Student: How does a binder grip a mostly helical surface where exposed hydrocarbon side chains lie among acidic ones? The target is the lactose/cellobiose PTS transporter subunit IIA: MAINFEEISFGIVAMSGEARGLMMEAVQKSKMKLFDEANDLIRQSEDKLIEAEKKHMDAVVEEAQGIKHEFSILFVHAEDQLLTTQTLLLVAREFIELYKRIE

The starting nanobody, numbered sequentially, is: DVQLVESGGGLVQAGGSLRVSCAASGRNGDSPEPGWFRQAPGKEREFVAAIARQVMRGYYADSVKGRFTISRDSAKNTVYLQMNSLKPEDTAVYYCAAKKVISYFLPQRVGDWMYWGQGTQVTVSS

Modelled complex:
């Protein structure tokens, strides 16, 4: 049965947004030198991101296997949200390490 | 636009290992989700592995988890699939695939957003 692209896209956007919020909170905690809390927030954030990545991969795999879907601007938006949030995770981790080093 | 060239296939005995590679050329930008698919004779093409390249996280079909590892060398624009503990049922043509960039503002058919390589044969003997 074909994946509902609107439903999966809303899920990807929601999970990406939750991950992004947790990442930004983790950076704020590291500014306060609360690194155990920051690391825990990063773990929670990555868990949400992994859920979004799996949903996205399910859609790409279905397309690659020949199941056709109508064009969805919402899915393109979800993909942009996912990819930019992945980049933000890398930057957030670098900021946490930086705050560890600058006292 | 994009050309995908697989290499590294061959004949190997069960329990052995093999690494296949996928080199991408002719692109102006990154493909965010390169992956591997395979097709055995008389069967439909199936997903094997893909990588979330920005975070280098691999995703795998259940049938290959723990045995296969996908990786990327960004300097060479090449994706690898390391296949360990090979079984006769892994025998297939292995295809590299990458998602096309889809324009918001042009008419597009859904379902034509994958680039495919020509495939490389992997044969696992008993």
């Amino acid at each position: 049965m074909a994946i509902n692209f609107e439903e999966i896209s809303f899920g990807i956007v929601a999970m990406s947004g939750e991950a992004r919020g947790l990442m930004m909170e983790a950076v704020q905690k590291s500014k306060m030198k609360l690194f155990d809390e920051a690391n825990d927030l990063i773990r929670q954030s990555e868990d949400k991101l992994i859920e979004a990545e799996k949903k996205h991969m399910d859609a790409v795999v279905e397309e690659a296997q020949g199941i056709k879907h109508e064009f969805s601007i919402l899915f393109v938006h979800a993909e942009d949200q996912l990819l930019t949030t992945q980049t933000l995770l890398l930057v957030a981790r670098e900021f946490i390490e930086l705050y560890k080093r600058i006292e | 636009d994009v050309q995908l060239v697989e290499s590294g296939g061959g004949l190997v005995q069960a329990g052995g290992s093999l690494r296949v590679s996928c080199a991408a050329s002719g692109r102006n930008g990154d493909s965010p989700e390169p992956g591997w698919f395979r097709q055995a004779p008389g069967k439909e093409r199936e997903f094997v592995a893909a990588i979330a390249r920005q975070v280098m996280r691999g995703y795998y079909a259940d049938s290959v988890k723990g045995r296969f590892t996908i990786s990327r060398d960004s300097a060479k624009n090449t994706v690898y699939l390391q296949m360990n503990s090979l079984k006769p049922e892994d025998t297939a043509v292995y295809y590299c695939a990458a998602k096309k960039v889809i324009s918001y503002f042009l008419p597009q058919r859904v379902g034509d957003w994958m680039y495919w390589g020509q495939g490389t044969q992997v044969t696992v003997s008993s």

Tutor: It has to cover the greasy patches while leaving polar groups with partners or water. Every structure and binding outcome here comes from computation, with nothing measured.

Student: Take Y59Q+V110P. The binder's Tyr59 in CDR2 hydrogen-bonds to target Glu53 and lies against Lys54 and Met57, while Val110 in CDR3 rests on the target loop from Lys68 to Phe71. Gain or loss?

Tutor: A large predicted loss, with no reliable placement for the mutant. Removing an aromatic ring and constraining CDR3 could each contribute.

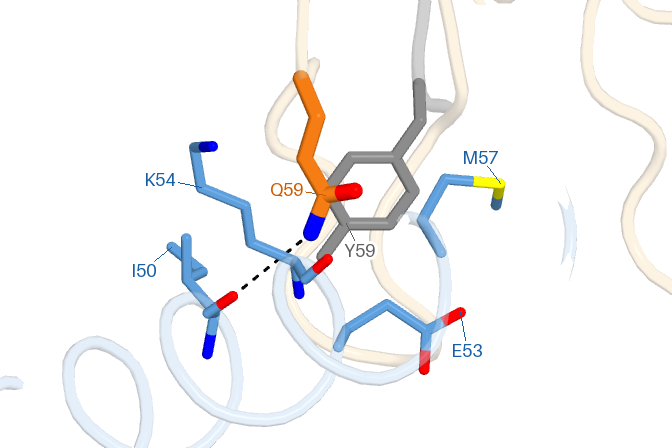
Y59Q near target Glu53, Lys54 and Met57, with the old side chain gray, the new one orange and target residues blue. Here and below, any dashes link polar atoms that lie close in one sampled model; the discussion ignores those that don't recur across predictions.

Student: Does R57G+Y59W gain or lose affinity? Besides replacing Tyr59, it removes CDR2's Arg57, which touches target Ile50 and forms salt bridges with Glu46 and Glu53.

Tutor: It loses much predicted affinity, and its pose is uncertain. Glycine cannot pair with acids, and tryptophan lacks tyrosine's hydroxyl, so Glu53 may lose both partners.

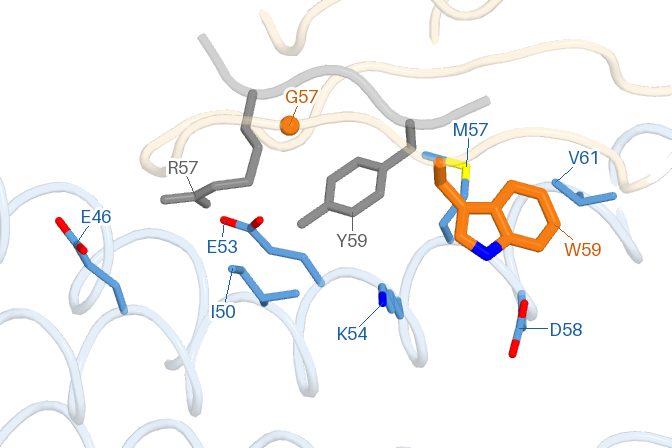
R57G+Y59W near target Glu46, Ile50, Glu53 and Met57.

Student: Is binding better or worse with A50I+R57G? Ala50 in CDR2 touches target Met57, and Arg57 pairs with those glutamates.

Tutor: Worse, the prediction says, again without a dependable pose. Isoleucine evidently does not compensate for the missing arginine, and might crowd Met57.

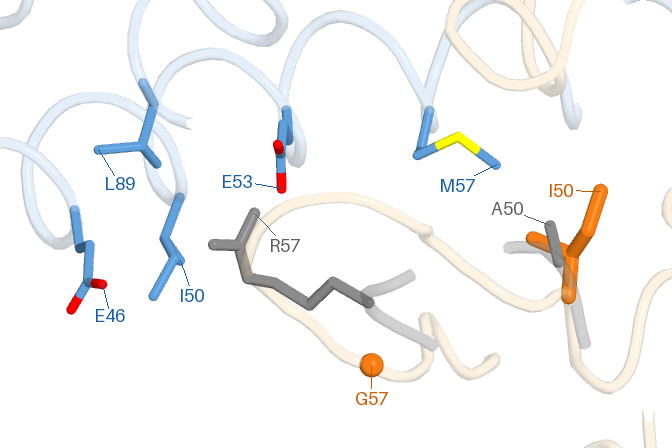
A50I+R57G near target Glu46, Glu53 and Met57.

Student: How does R57L+Y104L alter the interaction? Alongside Arg57, it replaces CDR3's Tyr104, which contacts target Ile73 and Val76 and hydrogen-bonds to Asp80.

Tutor: The predicted interaction is greatly diminished, and the docking is unclear. Leucines offer hydrocarbon but nothing for carboxylates, which may matter at either position.

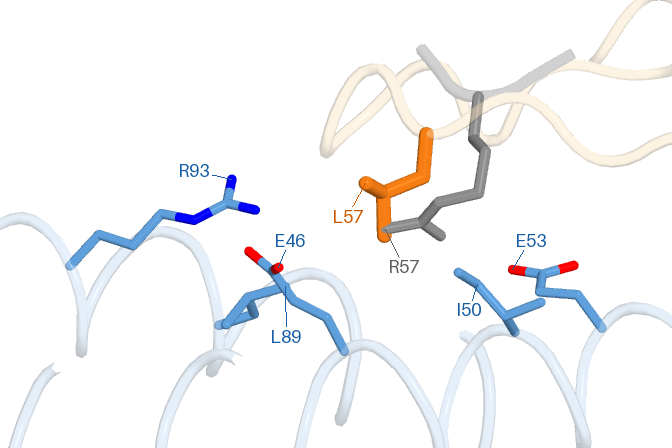
R57L near target Glu46, Ile50 and Glu53.

Student: Would R57H+G111R be a gain or a loss? Arg57's salt bridges are again involved, and Gly111 in CDR3 hydrogen-bonds through its backbone to target Glu63.

Tutor: A large computed loss, with no trustworthy pose. Histidine is shorter than arginine and mostly neutral, and position 111 may have little room for a side chain.

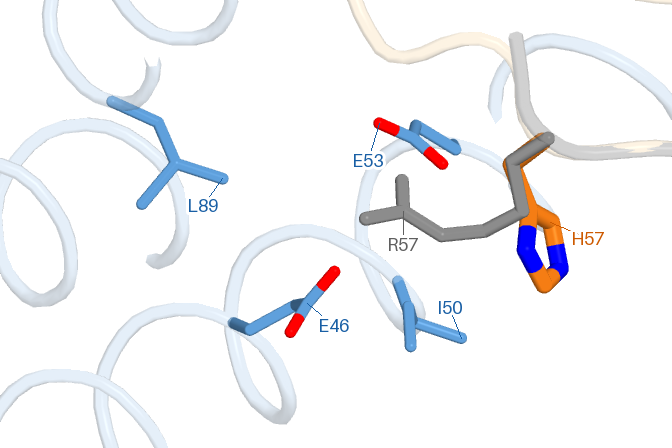
R57H, laid onto the earlier pose, near target Glu46, Ile50 and Glu53.

Student: What happens to affinity with A52Y+D112N? Ala52 in CDR2 only grazes target Glu53 and Gln86, and Asp112 in CDR3 grazes Glu63.

Tutor: Predicted affinity rises sharply, making this the incumbent. Tyr52 nestles among target Glu53, His56, Met57, Leu82, Leu83 and Gln86, hydrogen-bonding to His56 and the Glu53 backbone. It seems to fill a hollow between helices. Asn112 makes no lasting contact here, but removing a negative charge near Glu63 could also help.

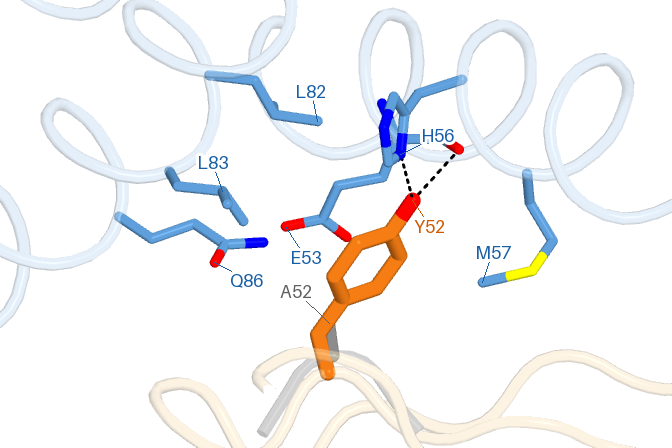
A52Y among target Glu53, His56, Met57, Leu82, Leu83 and Gln86.

Student: Better or worse with Y52R+R109Y? Tyr52 occupies that hollow, and CDR3's Arg109 leans on target Glu70.

Tutor: Much worse, by prediction. Arg52 keeps the hydrogen bonds but loses Leu82, Leu83 and Gln86, and Tyr109 finds no steady partner. The hydrogen bonds alone appear insufficient.

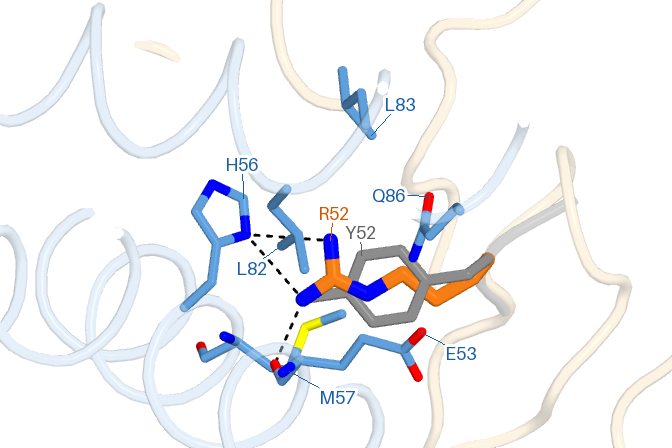
Y52R near target Glu53, His56, Leu82 and Leu83.

Student: And the effect of Y52A+R109S, replacing those same residues in the hollow and beside Glu70?

Tutor: The modelled interaction is diminished. Ala52 merely brushes Glu53 and Gln86, and Ser109 loses Glu70. Asn112 is still present, which hints that tyrosine matters, though the change at 109 confounds the comparison.

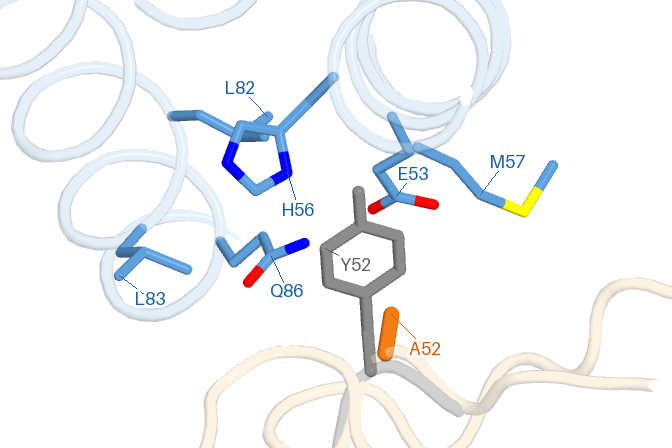
Y52A near target Glu53, Met57 and Gln86.

Student: Is P32L+Q54Y a gain or a loss? Pro32 in CDR1 touches target Leu83, and Gln54 in CDR2 hydrogen-bonds to Thr87 and the Leu83 backbone.

Tutor: A predicted gain, and both substitutions carry forward. Leu32 still meets Leu83, while Tyr54 gives up the hydrogen bonds and only skims Thr87 and Leu90. Elsewhere, framework Phe47 gains a backbone hydrogen bond to target Gln65, and binder Trp113 meets Phe5. The local contacts do not explain the improvement.

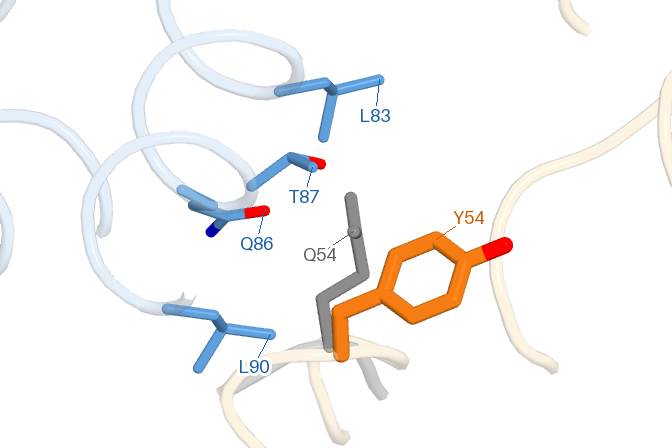
Q54Y near target Leu83, Thr87 and Leu90.

Student: Does Y59E+Y104F gain or lose affinity? In the incumbent, Tyr59 hydrogen-bonds to target Glu53 and touches Lys54, while Tyr104 lies on Phe75 and Val76.

Tutor: It loses heavily in the prediction, with no settled pose. Placing a carboxylate beside Glu53 seems the likelier culprit, since Phe104 keeps its ring, but neither change is isolated.

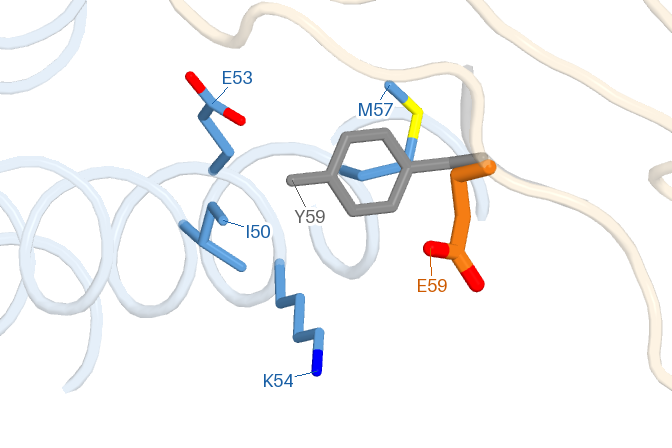
Y59E, laid onto the earlier pose, near target Glu53 and Lys54.

Student: Would K99H+Y104I bind better or worse? CDR3's Lys99 touches target Val60 and forms a salt bridge with Glu79, and Tyr104 covers Phe75 and Val76.

Tutor: Worse, as modelled. His99 keeps Val60 but loses the salt bridge, and Ile104 scarcely reaches Val76. Both replacements may be too short, and histidine also gives up most of the charge.

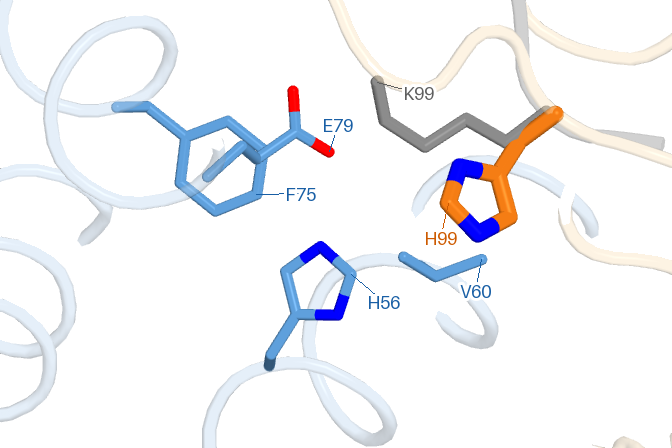
K99H near target Val60 and Glu79.

Student: How does Y52T+V55K affect the interaction? Tyr52 fills the hollow, and CDR2's Val55 rests against target Gln86.

Tutor: It is strongly diminished in the model, and the binder shifts. Thr52 touches only Glu53. Lys55 pairs with target Glu46, but Arg57 loses that partner, and the lysine sits near the target's positive Arg93. The new salt bridge looks like a trade with added repulsion.

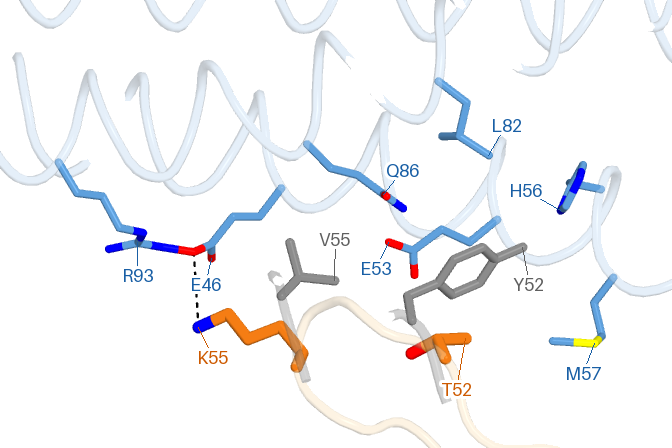
Y52T+V55K near target Glu46, Glu53 and Arg93.

Student: Gain or loss for Y52R+G111Y, replacing the tyrosine in the hollow and the glycine whose backbone bonds to target Glu63?

Tutor: A large predicted loss, with a shifted pose. Arg52 again keeps its hydrogen bonds but misses Leu83 and Gln86, and Tyr111 loses the Glu63 bond. Bulk at 111 may disturb the loop's close approach.

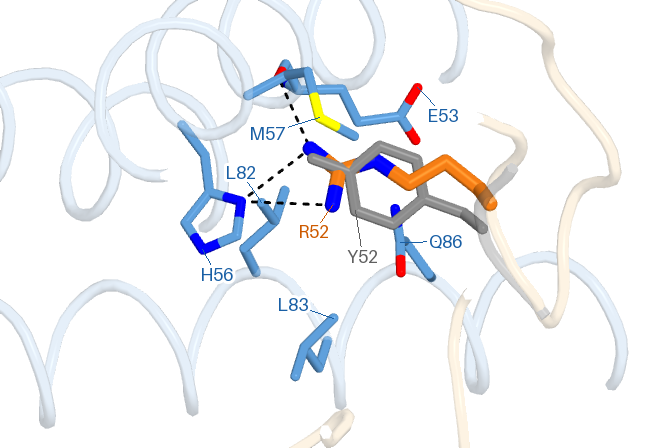
Y52R near target His56, Met57, Leu83 and Gln86.

Student: What does L32Y+Y52W do to affinity? Leu32 touches target Leu83, as does Tyr52 from within the hollow.

Tutor: Computed affinity falls steeply. Tyr32 makes no stable contact. Trp52 reaches both target leucines but loses Met57 and the hydrogen bonds to His56 and Glu53. Together with the arginine mutants, this suggests the hollow favors both a ring and a well-placed polar tip.

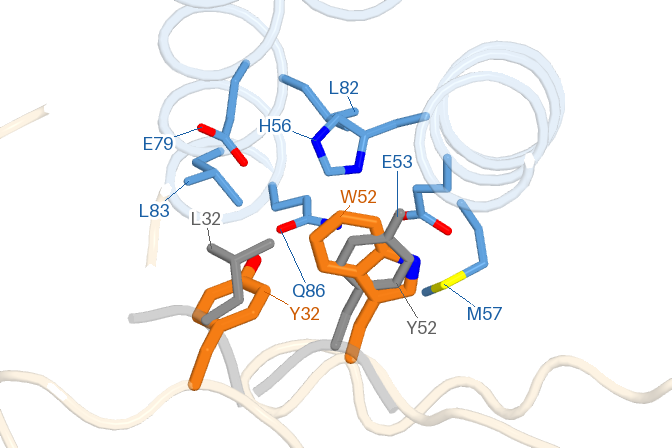
L32Y+Y52W near target Glu53, His56, Leu82 and Leu83.

Student: Better or worse with R57D+V110P? Arg57 pairs with target Glu46 and Glu53, and Val110 now touches Lys68 and Glu70.

Tutor: Predicted to be worse. Asp57 has no steady contact, and Tyr52 loses His56 and Leu83 packing. Pro110 still meets the target loop at Lys68 and His69, so reversing the charge beside the glutamates is the more plausible cause.

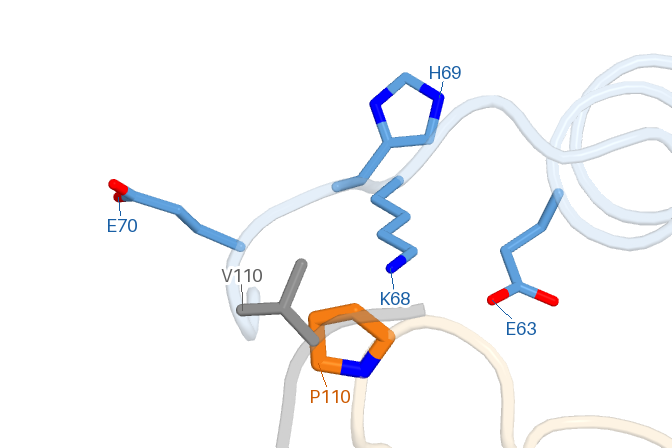
V110P near target Lys68, His69 and Glu70.

Student: How does K100N+P107Y change the interaction? Both sit in CDR3, where Lys100 grazes target Glu79 and Pro107 lies against Phe71.

Tutor: The predicted interaction is greatly diminished. Neither new residue holds a contact, and binder Trp113 loses target Phe5. Proline may help shape CDR3, and lysine may favor the acidic surroundings even without close contact.

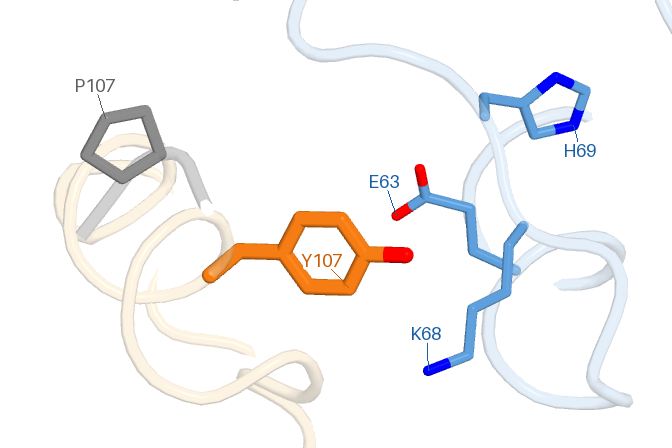
P107Y near target Glu63, Lys68 and His69, with the old binder laid onto the new pose.

Student: Would Y52V+K100I be a gain or a loss? It replaces Tyr52 in the hollow and Lys100 at the edge of Glu79.

Tutor: A large computed loss, with no credible docking. Valine offers neither tyrosine's reach nor its hydroxyl, though losing the lysine may contribute too.

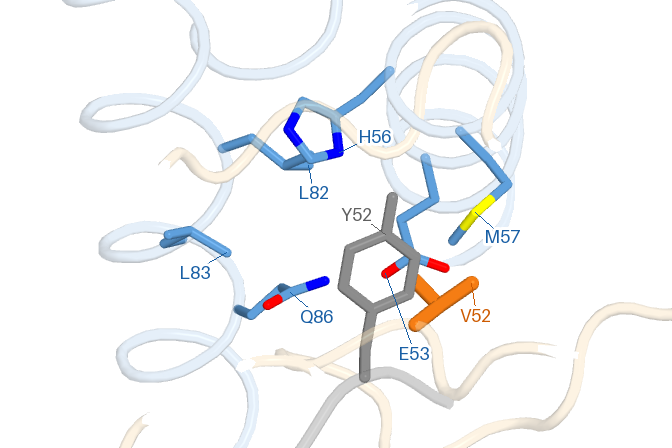
Y52V, laid onto the earlier pose, near target Glu53, His56 and Leu83.

Student: Does L32P+E33I gain or lose affinity? Leu32 touches target Leu83, and its CDR1 neighbor Glu33 has no steady contact.

Tutor: It gains predicted affinity and becomes the incumbent. The restored Pro32 and the new Ile33 both contact Leu83, as does binder Val101, and Tyr54 settles against Thr87. Trading an acid for hydrocarbon plausibly suits this leucine, although proline may share the credit.

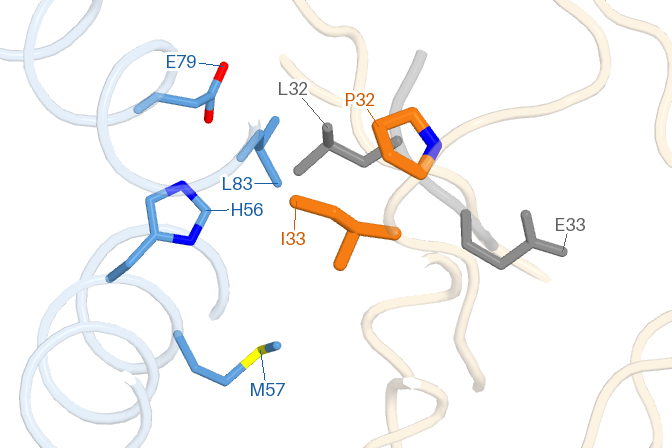
L32P+E33I near target His56, Glu79 and Leu83.

Student: Which design is best overall?

Tutor: That last mutant, carrying E33I+A52Y+Q54Y+D112N relative to the start. It is predicted to bind far better, with a confidently modelled interface: DVQLVESGGGLVQAGGSLRVSCAASGRNGDSPIPGWFRQAPGKEREFVAAIYRYVMRGYYADSVKGRFTISRDSAKNTVYLQMNSLKPEDTAVYYCAAKKVISYFLPQRVGNWMYWGQGTQVTVSS

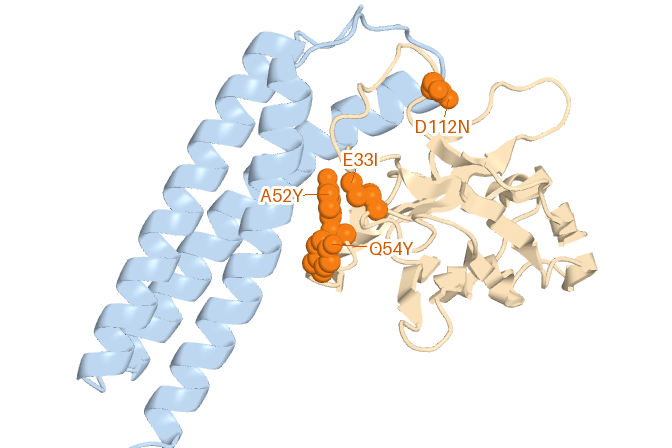
The final complex, with the target pale blue, the binder pale orange and side chains that differ from the start as orange spheres.

Student: So what does this target want from a binder?

Tutor: The predictions favor tyrosine at binder position 52, packing between helices while hydrogen-bonding to target His56 and Glu53, and compact hydrocarbon at 32 and 33 over Leu83. They favor keeping partners for the target's acids: Arg57 for Glu46 and Glu53, Tyr59 for Glu53, Lys99 for Glu79, and the backbones of Gly111 and Asn112 for Glu63. Binder Pro107 and Val110 meet the target loop, while Phe37, Phe47, Trp113, Met114 and Trp116 cover the patch around Met57, Val60 and Ala64.

They disfavor acids at 57 or 59, bulk at 111, aliphatic replacements for Tyr104, and smaller, charged or larger substitutes for Tyr52. Since every mutant pairs its substitutions, each single-position preference remains an inference.